Student: The target is an excisionase-family DNA-binding protein from an unclassified Frankia, and its site combines a helical face with neighbouring strands and loops. The binder is a nanobody.

Target sequence: MAIPRLADAGPPPVLHSPEGGARQLGISRAQMFKLLATGEVASVKIGRLRRIPHGSLVAYVERLQTEQGAA

Starting nanobody: EVQLVESGGGLVRAGGSLRLSCAASLRSPSLDIEFMGWFRQDPGKEREFVAAILWSDGITSYPDSVKGRFTISKDNARNAVYLQMNNLKPEDTAVYYCAVDALYGVGGQQYDYWGQGTQVTVSS

Co-folded model of the target and the binder:
């Protein structure tokens, strides 16, 4: 029997791949790249790798909540 | 290092069209383009995103202000992008900059390399 999700490991990664960040937001890979291209989600580069700090995902969600709440 | 050469700017009447070109010259074999884009800026204002294209898949992005009027395209063999601008309006007047977001950069910011800019002026 597979180990239940509730018993799984520790905190989320400090940095996400673009694909991993898209999964965290519940959006497609294509939509994530649009957010990266516009700068709405900030990223960093490590050699050939583009990585998304976990905080960038949180900040994006917070901005969406603020915009919807301010309406 | 990357050198960018823009061309195609000029003076046009409202309703007209222009096509901008930008070619990237890659000096390091370890640098790969991830996306290229166009930005524009009027004197005294902040730089505005205009268009971007993902180099691998051709996925494009535009703000609402230009969507349906501007089209970005690419030529992978030439490391070039083009911006077709149709139904131009006086508010499209700006200096247009080509920008490259390359992998293997020093790290940090999006869009590591920028062109010198080309003036687009739309008269009423």
């Amino acid at each position: 029997m597979a180990i239940p999700r509730l018993a799984d490991a520790g905190p989320p990664p400090v940095l996400h791949s673009p694909e991993g960040g898209a999964r965290q937001l519940g959006i497609s890979r294509a939509q994530m790249f649009k957010l990266l291209a516009t700068g709405e989600v900030a990223s960093v580069k490590i050699g050939r790798l583009r990585r998304i700090p976990h905080g960038s995902l949180v900040a994006y969600v917070e901005r969406l909540q603020t915009e919807q709440g301010a309406a | 290092e990357v050198q960018l050469v823009e061309s195609g700017g000029g003076l046009v009447r409202a309703g007209g069209s222009l096509r901008l070109s930008c070619a990237a010259s890659l000096r390091s074999p370890s640098l790969d383009i991830e996306f290229m884009g166009w930005f524009r800026q009027d004197p005294g204002k902040e730089r505005e995103f205009v268009a971007a294209i993902l180099w691998s898949d051709g996925i494009t992005s535009y703000p609402d202000s230009v969507k349906g009027r501007f089209t970005i395209s690419k030529d992978n063999a030439r490391n070039a992008v083009y911006l077709q601008m149709n139904n131009l309006k006086p508010e499209d007047t700006a200096v247009y900059y080509c920008a490259v977001d390359a992998l293997y950069g020093v790290g940090g910011q999006q869009y590591d390399y920028w062109g010198q800019g080309t003036q687009v002026t739309v008269s009423s």

How do they meet?

Tutor: The target offers a nonpolar patch around F33, L36 and A37, along with basic R29, K34, K45, R48 and R50. All three CDR loops of the binder take part. Numbering runs sequentially along each chain, without an antibody scheme. Every structure and outcome here is computed, and none is confirmed by experiment.

Student: Does the swap L54W, in CDR2, make this nanobody a better binder?

Tutor: No, it is predicted to be a worse one. Binder L54 rests against target F33, whereas the tryptophan version cannot be placed reliably on the target. The extra bulk may be hard to accommodate. The starting design remains the running best.

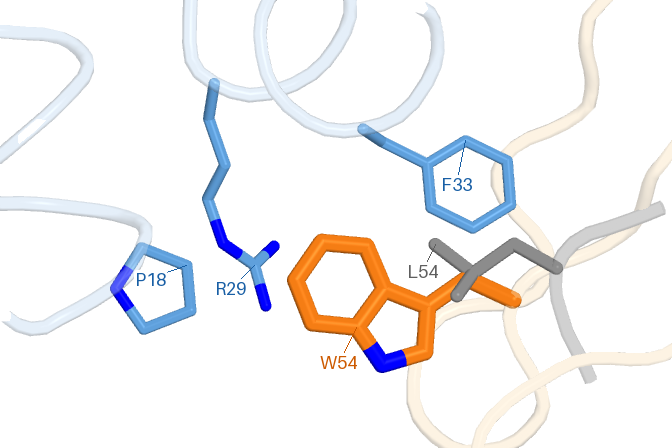
Binder L54W near target P18, R29 and F33, with the old side chain gray, the new one orange and target residues blue. Only one of the repeated predictions is pictured each time, with dashes for its possible hydrogen bonds; the text goes by what most predictions agree on, which may be fewer bonds.

Student: Rate Y104Q with D112T, both in CDR3, as positive, negative or null for affinity.

Tutor: Null, by the prediction. Binder Y104 lies against target R48 and hydrogen-bonds to it, while Q104 finds no lasting partner. Binder D112 forms a salt bridge with target K45, which T112 only grazes. Those contacts may be dispensable, or the swaps may offset each other. Neither is kept.

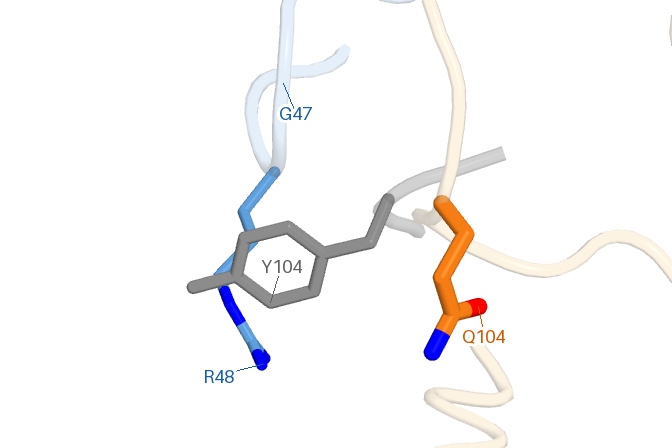
Binder Y104Q beside target G47 and R48.

Student: Is the interaction likely to be reinforced by S30T in CDR1?

Tutor: No, it is expected to stay as it is. Neither serine nor threonine holds a contact with the target here. Binder D32 loses its salt bridge to target R48 at no apparent net cost. The running best is unchanged.

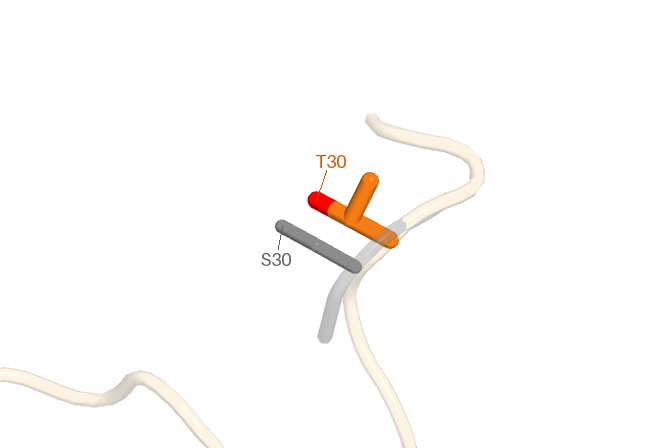
Binder S30T, with no target residue near enough to draw.

Student: Does Y104N make a better binder?

Tutor: Yes, it is predicted to, and it gives a new running best. The tyrosine's hydrogen bond and packing with target R48 give way to a glancing touch from asparagine. A smaller side chain may suit this loop, but the contacts don't explain the gain.

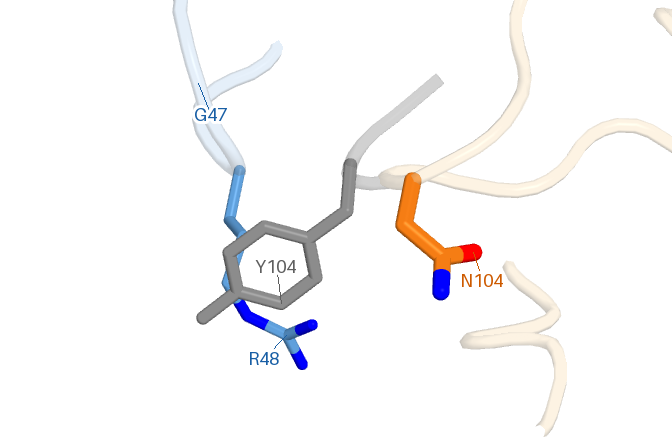
Binder Y104N beside target G47 and R48.

Student: With N104 in place, how would you rate F35L in CDR1 together with S61G in CDR2?

Tutor: Negative for predicted affinity, so both are dropped. The binder's F35 ring spans target F33, A37 and R50, while leucine reaches only A37. Binder S61 leans on target K34, which glycine hardly meets. Both swaps remove packing, and this step cannot divide the blame.

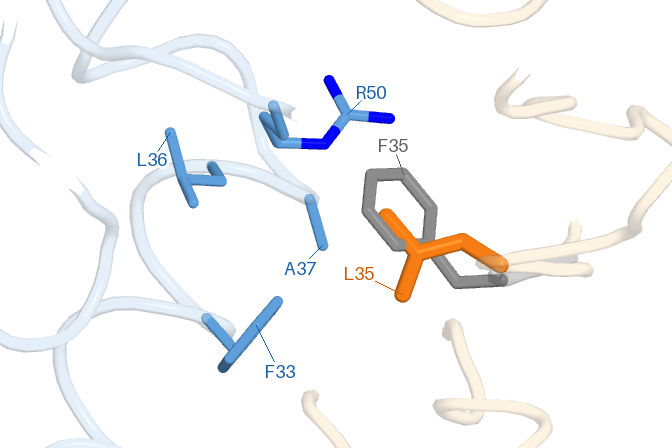
Binder F35L among target F33, L36, A37 and R50.

Student: Is S30T likely to reinforce the interaction on this running best?

Tutor: No, the modelled interaction is about the same. Binder position 30 still has no stable contact either way. Binder Q109 gains a backbone hydrogen bond to target K45 without a net benefit, and serine stays.

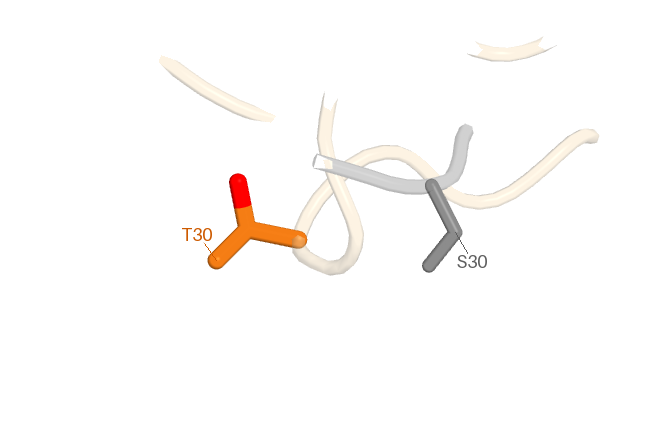
Binder S30T, with the old binder laid onto the new pose and no target residue close enough to show.

Student: Does E34D, in CDR1, improve the binder?

Tutor: Yes, in the prediction, and it joins the running best. Binder E34 both lies along target R50 and forms a salt bridge with it. Aspartate, a methylene shorter, keeps just the bridge. Elsewhere, binder framework residue F49 gains packing with target A37, while binder Q110 loses a hydrogen bond to the backbone of target V41. The shorter side chain may let the surfaces settle together more comfortably.

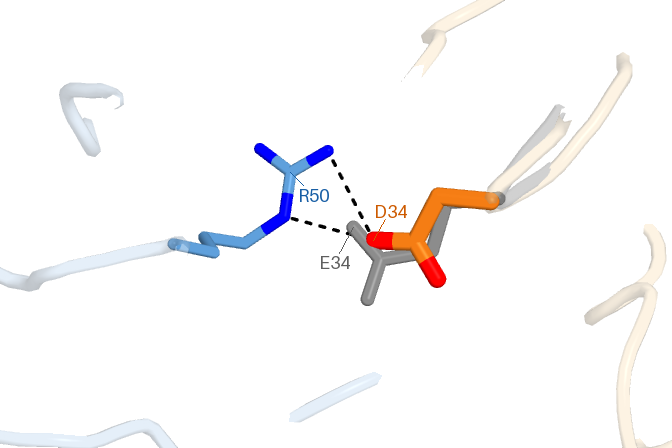
Binder E34D facing target R50.

Student: Is L54W positive, negative or null now?

Tutor: Negative, going by the computed affinity. This time tryptophan has a defined position, touching target L36 as well as the F33 that leucine meets, and binder Q110 regains its bond to target V41. More contact need not mean a better fit, and the large ring may shift its neighbours unfavourably. Leucine stays.

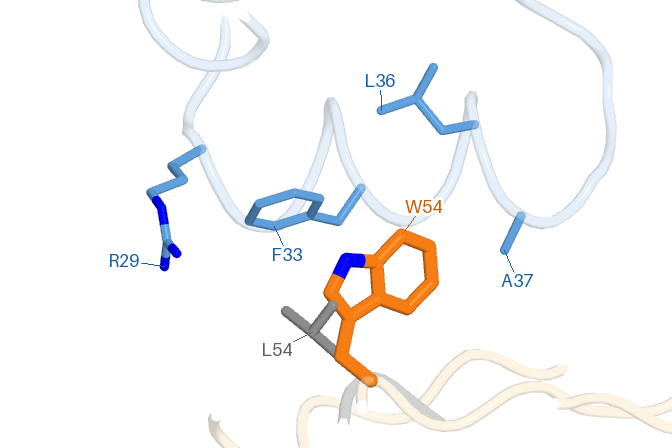
Binder L54W among target R29, F33, L36 and A37.

Student: Is the interaction likely to be reinforced by D34N?

Tutor: No, it is predicted to be left much as it is, so the binder keeps D34. Neutral asparagine gives up the salt bridge and only brushes target R50. Binder F35 also leaves that arginine, and binder D101 loses its bridge to target K45. Meanwhile, binder G105 and G107 gain backbone hydrogen bonds to target K45, as binder G108 does to target R50. Short length may matter more than charge here, or the new bonds may compensate.

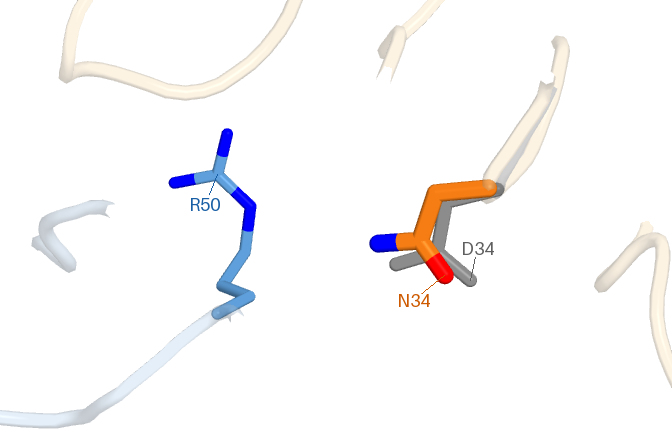
Binder D34N facing target R50.

Student: Does I59S, in CDR2, make a better binder?

Tutor: No, a worse one is predicted, and the swap is set aside. Binder I59 covers target A30 and F33, while serine meets only F33. A small polar group is probably a poor substitute for a branched hydrocarbon against this nonpolar stretch of helix.

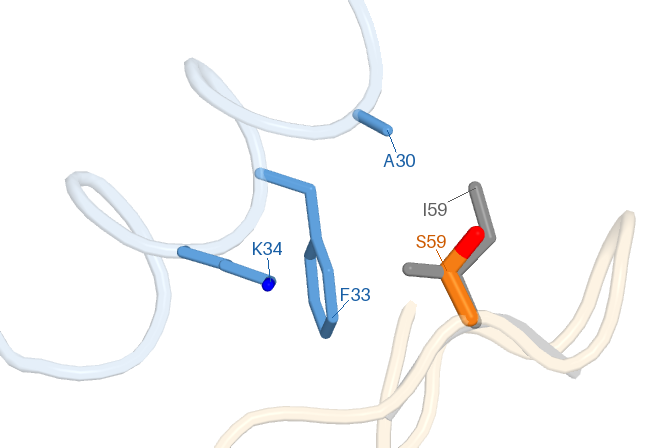
Binder I59S near target A30, F33 and K34.

Student: How would you rate L54I for affinity?

Tutor: Negative, as modelled, so leucine stays. Both isomers touch target F33, but with isoleucine, binder F35 and I59 come away from that ring and binder F49 leaves target A37. Binder Q110 gains hydrogen bonds to target S43 and the V41 backbone, apparently too little in return. Branching closer to the backbone may disturb the surrounding packing.

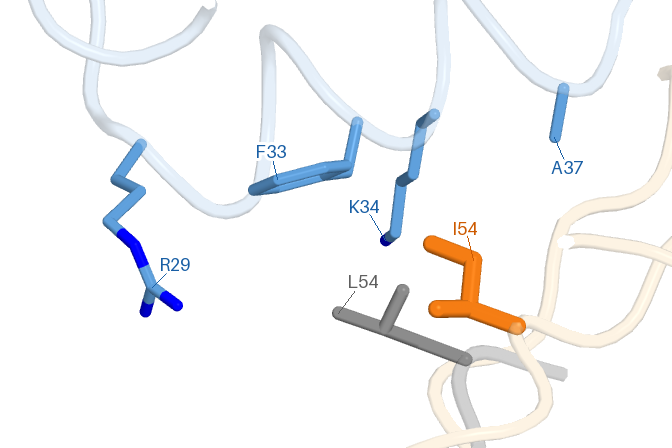
Binder L54I among target R29, F33, K34 and A37.

Student: Is F35H likely to strengthen the interaction?

Tutor: No, it is expected to undermine it. Histidine retains the contact with target F33 but lacks phenylalanine's contacts with target A37 and R50. Target K45 picks up packing from binder L103 and a backbone hydrogen bond from binder Q109, yet the smaller, more polar ring seems less suited to this patch. The binder keeps F35.

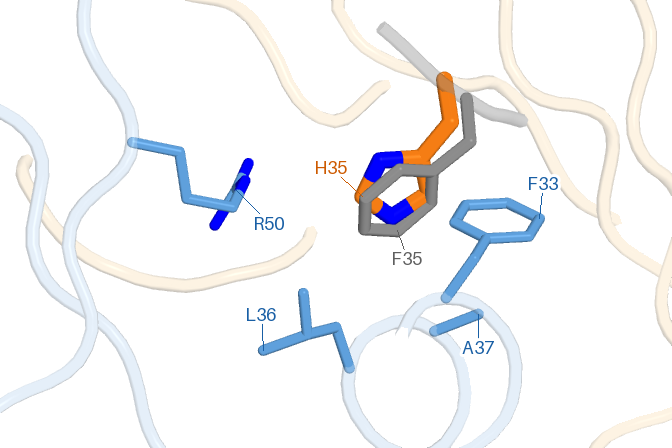
Binder F35H among target F33, L36, A37 and R50.

Student: Do D32V in CDR1 and Y111W in CDR3 together make a better binder?

Tutor: Yes, they are predicted to, and both enter the running best. Binder D32 has packing and a salt bridge with target R48, which valine scarcely reaches. Binder W111, like the tyrosine, rests on target A37 and hydrogen-bonds to its backbone. Binder F35 now also meets target L36, binder L103 meets target K45, and binder N104 forms a backbone-to-backbone hydrogen bond with target G47. The broader ring may cover the helix better, or valine may let the loops settle, but neither swap can be credited alone.

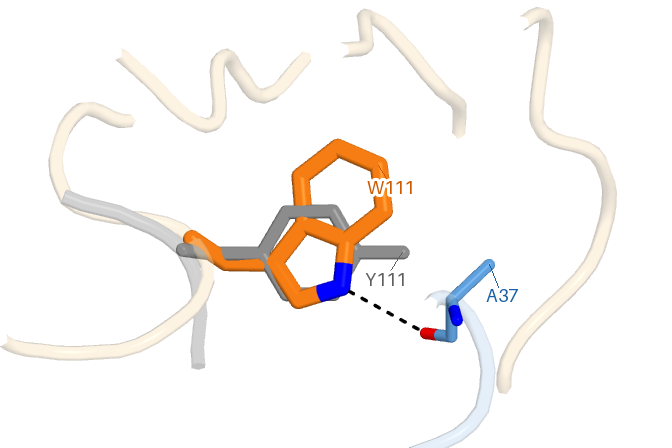
Binder Y111W against target A37.

Student: Rate A52Y in CDR2 combined with L103F in CDR3.

Tutor: Strongly negative in the prediction, and neither is kept. Beforehand, binder A52 just grazes target F33 and A37, and binder L103 lies against target K45 and R48. Afterwards, there is no trustworthy arrangement of the complex. Either added ring could crowd the interface, but there are no reliable contacts to show which.

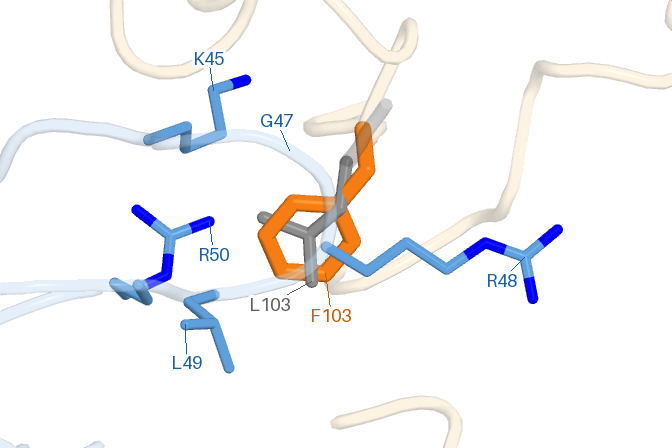
Binder L103F near target K45, G47, R48, L49 and R50.

Student: Is the interaction likely to be reinforced by S30T with N104R?

Tutor: No, the computed interaction weakens, so the running best stands. Binder T30 loses serine's faint touch on target R48. Binder R104 keeps the backbone bond to target G47 but loses asparagine's packing against G47 and R48. Elsewhere, binder V32 settles onto target R48 and binder F35 leaves target L36. Since S30T alone is neutral in earlier designs, the likelier cause is a long, positive side chain beside a target arginine.

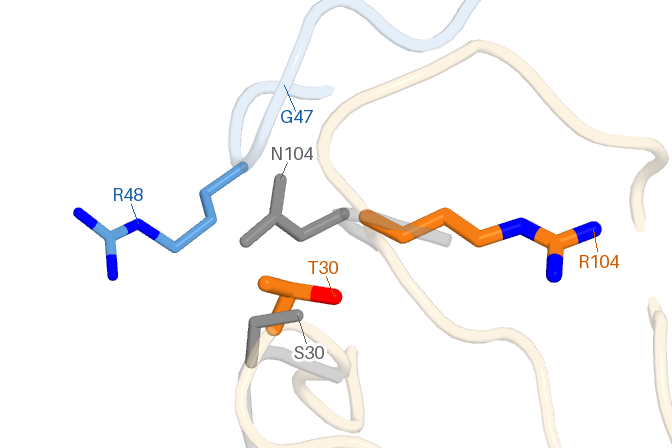
Binder N104R and S30T with target G47 and R48.

Student: Does S61A make this a better binder?

Tutor: Yes, according to the prediction, and it is carried forward. Binder S61 packs against target K34, while alanine meets both K34 and F33. Binder A52 also closes onto target F33, binder V32 onto target R48, and binder Y62 gains a backbone hydrogen bond to target K34. Shedding the hydroxyl while keeping a carbon, which glycine lacks, plausibly allows a snugger nonpolar fit.

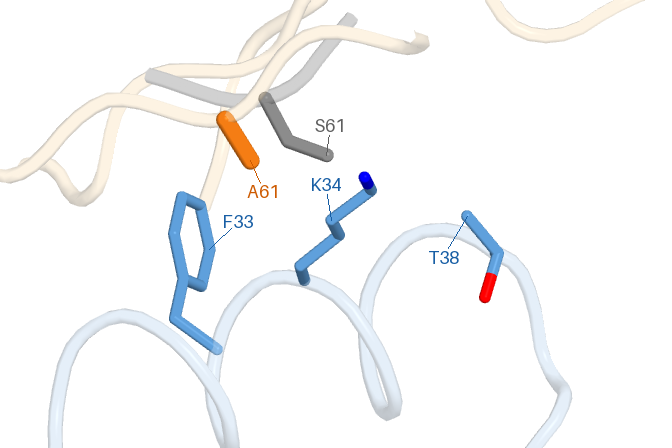
Binder S61A near target F33, K34 and T38.

Student: Is F35L on its own positive, negative or null?

Tutor: Negative for predicted affinity, by a large margin. Binder F35 lies against target F33 and R50, whereas leucine keeps only F33. Binder Q110 loses its hydrogen bond to target R50 too. A flat aromatic face can pack against arginine in a way that leucine probably cannot match, and phenylalanine stays.

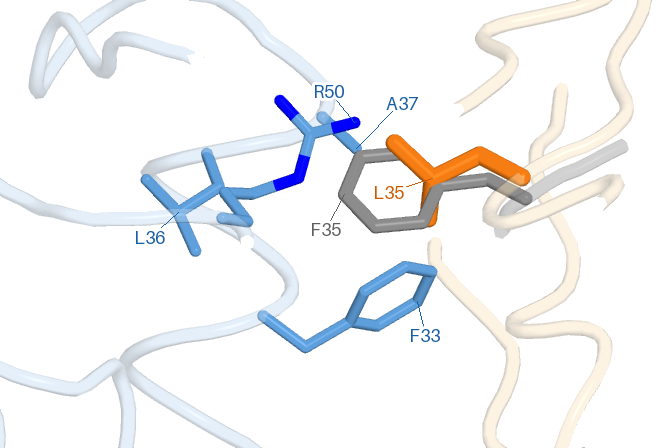
Binder F35L beside target F33, L36, A37 and R50.

Student: Which design is best overall?

Tutor: The one carrying D32V, E34D, S61A, Y104N and Y111W. It is predicted to bind far better than the start, with a confidently modelled interface.

Final nanobody: EVQLVESGGGLVRAGGSLRLSCAASLRSPSLVIDFMGWFRQDPGKEREFVAAILWSDGITAYPDSVKGRFTISKDNARNAVYLQMNNLKPEDTAVYYCAVDALNGVGGQQWDYWGQGTQVTVSS

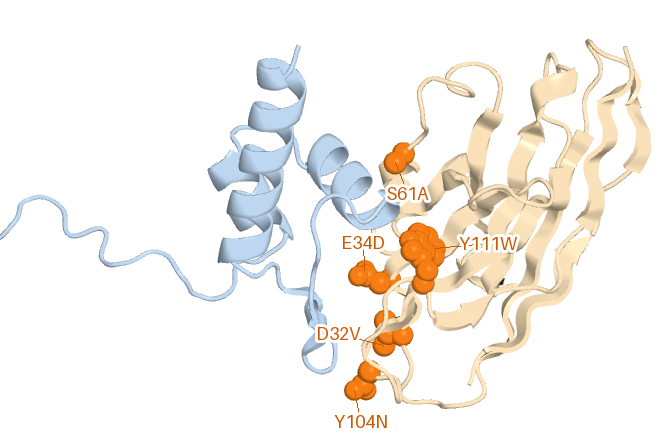
The whole final complex, with the target pale blue, the binder pale orange and side chains that differ from the start as orange spheres.

Student: So what does this target want from a binder?

Tutor: The predictions favor close nonpolar packing around target F33, supplied by binder F35, A52, L54, I59 and A61. Shape matters there: phenylalanine at 35, leucine at 54, isoleucine at 59 and alanine at 61 fare best among the residues tried. Binder F49 and W111 cover target A37.

Around that core, the favored design meets basic residues with acids: binder D57 pairs with target R29, binder D101 with target K45 and R50, and binder D34 with target R50. A short side chain is preferred at binder 34, where asparagine does about as well as aspartate. Binder V32, L103 and the compact N104 lie against target R48 without a salt bridge, while the CDR3 backbone bonds to target K45 and G47.

The predictions argue against leucine or histidine at binder 35, tryptophan or isoleucine at 54, and serine at 59. They also discourage added rings at 52 and 103 and arginine at 104, though that evidence comes only from paired swaps.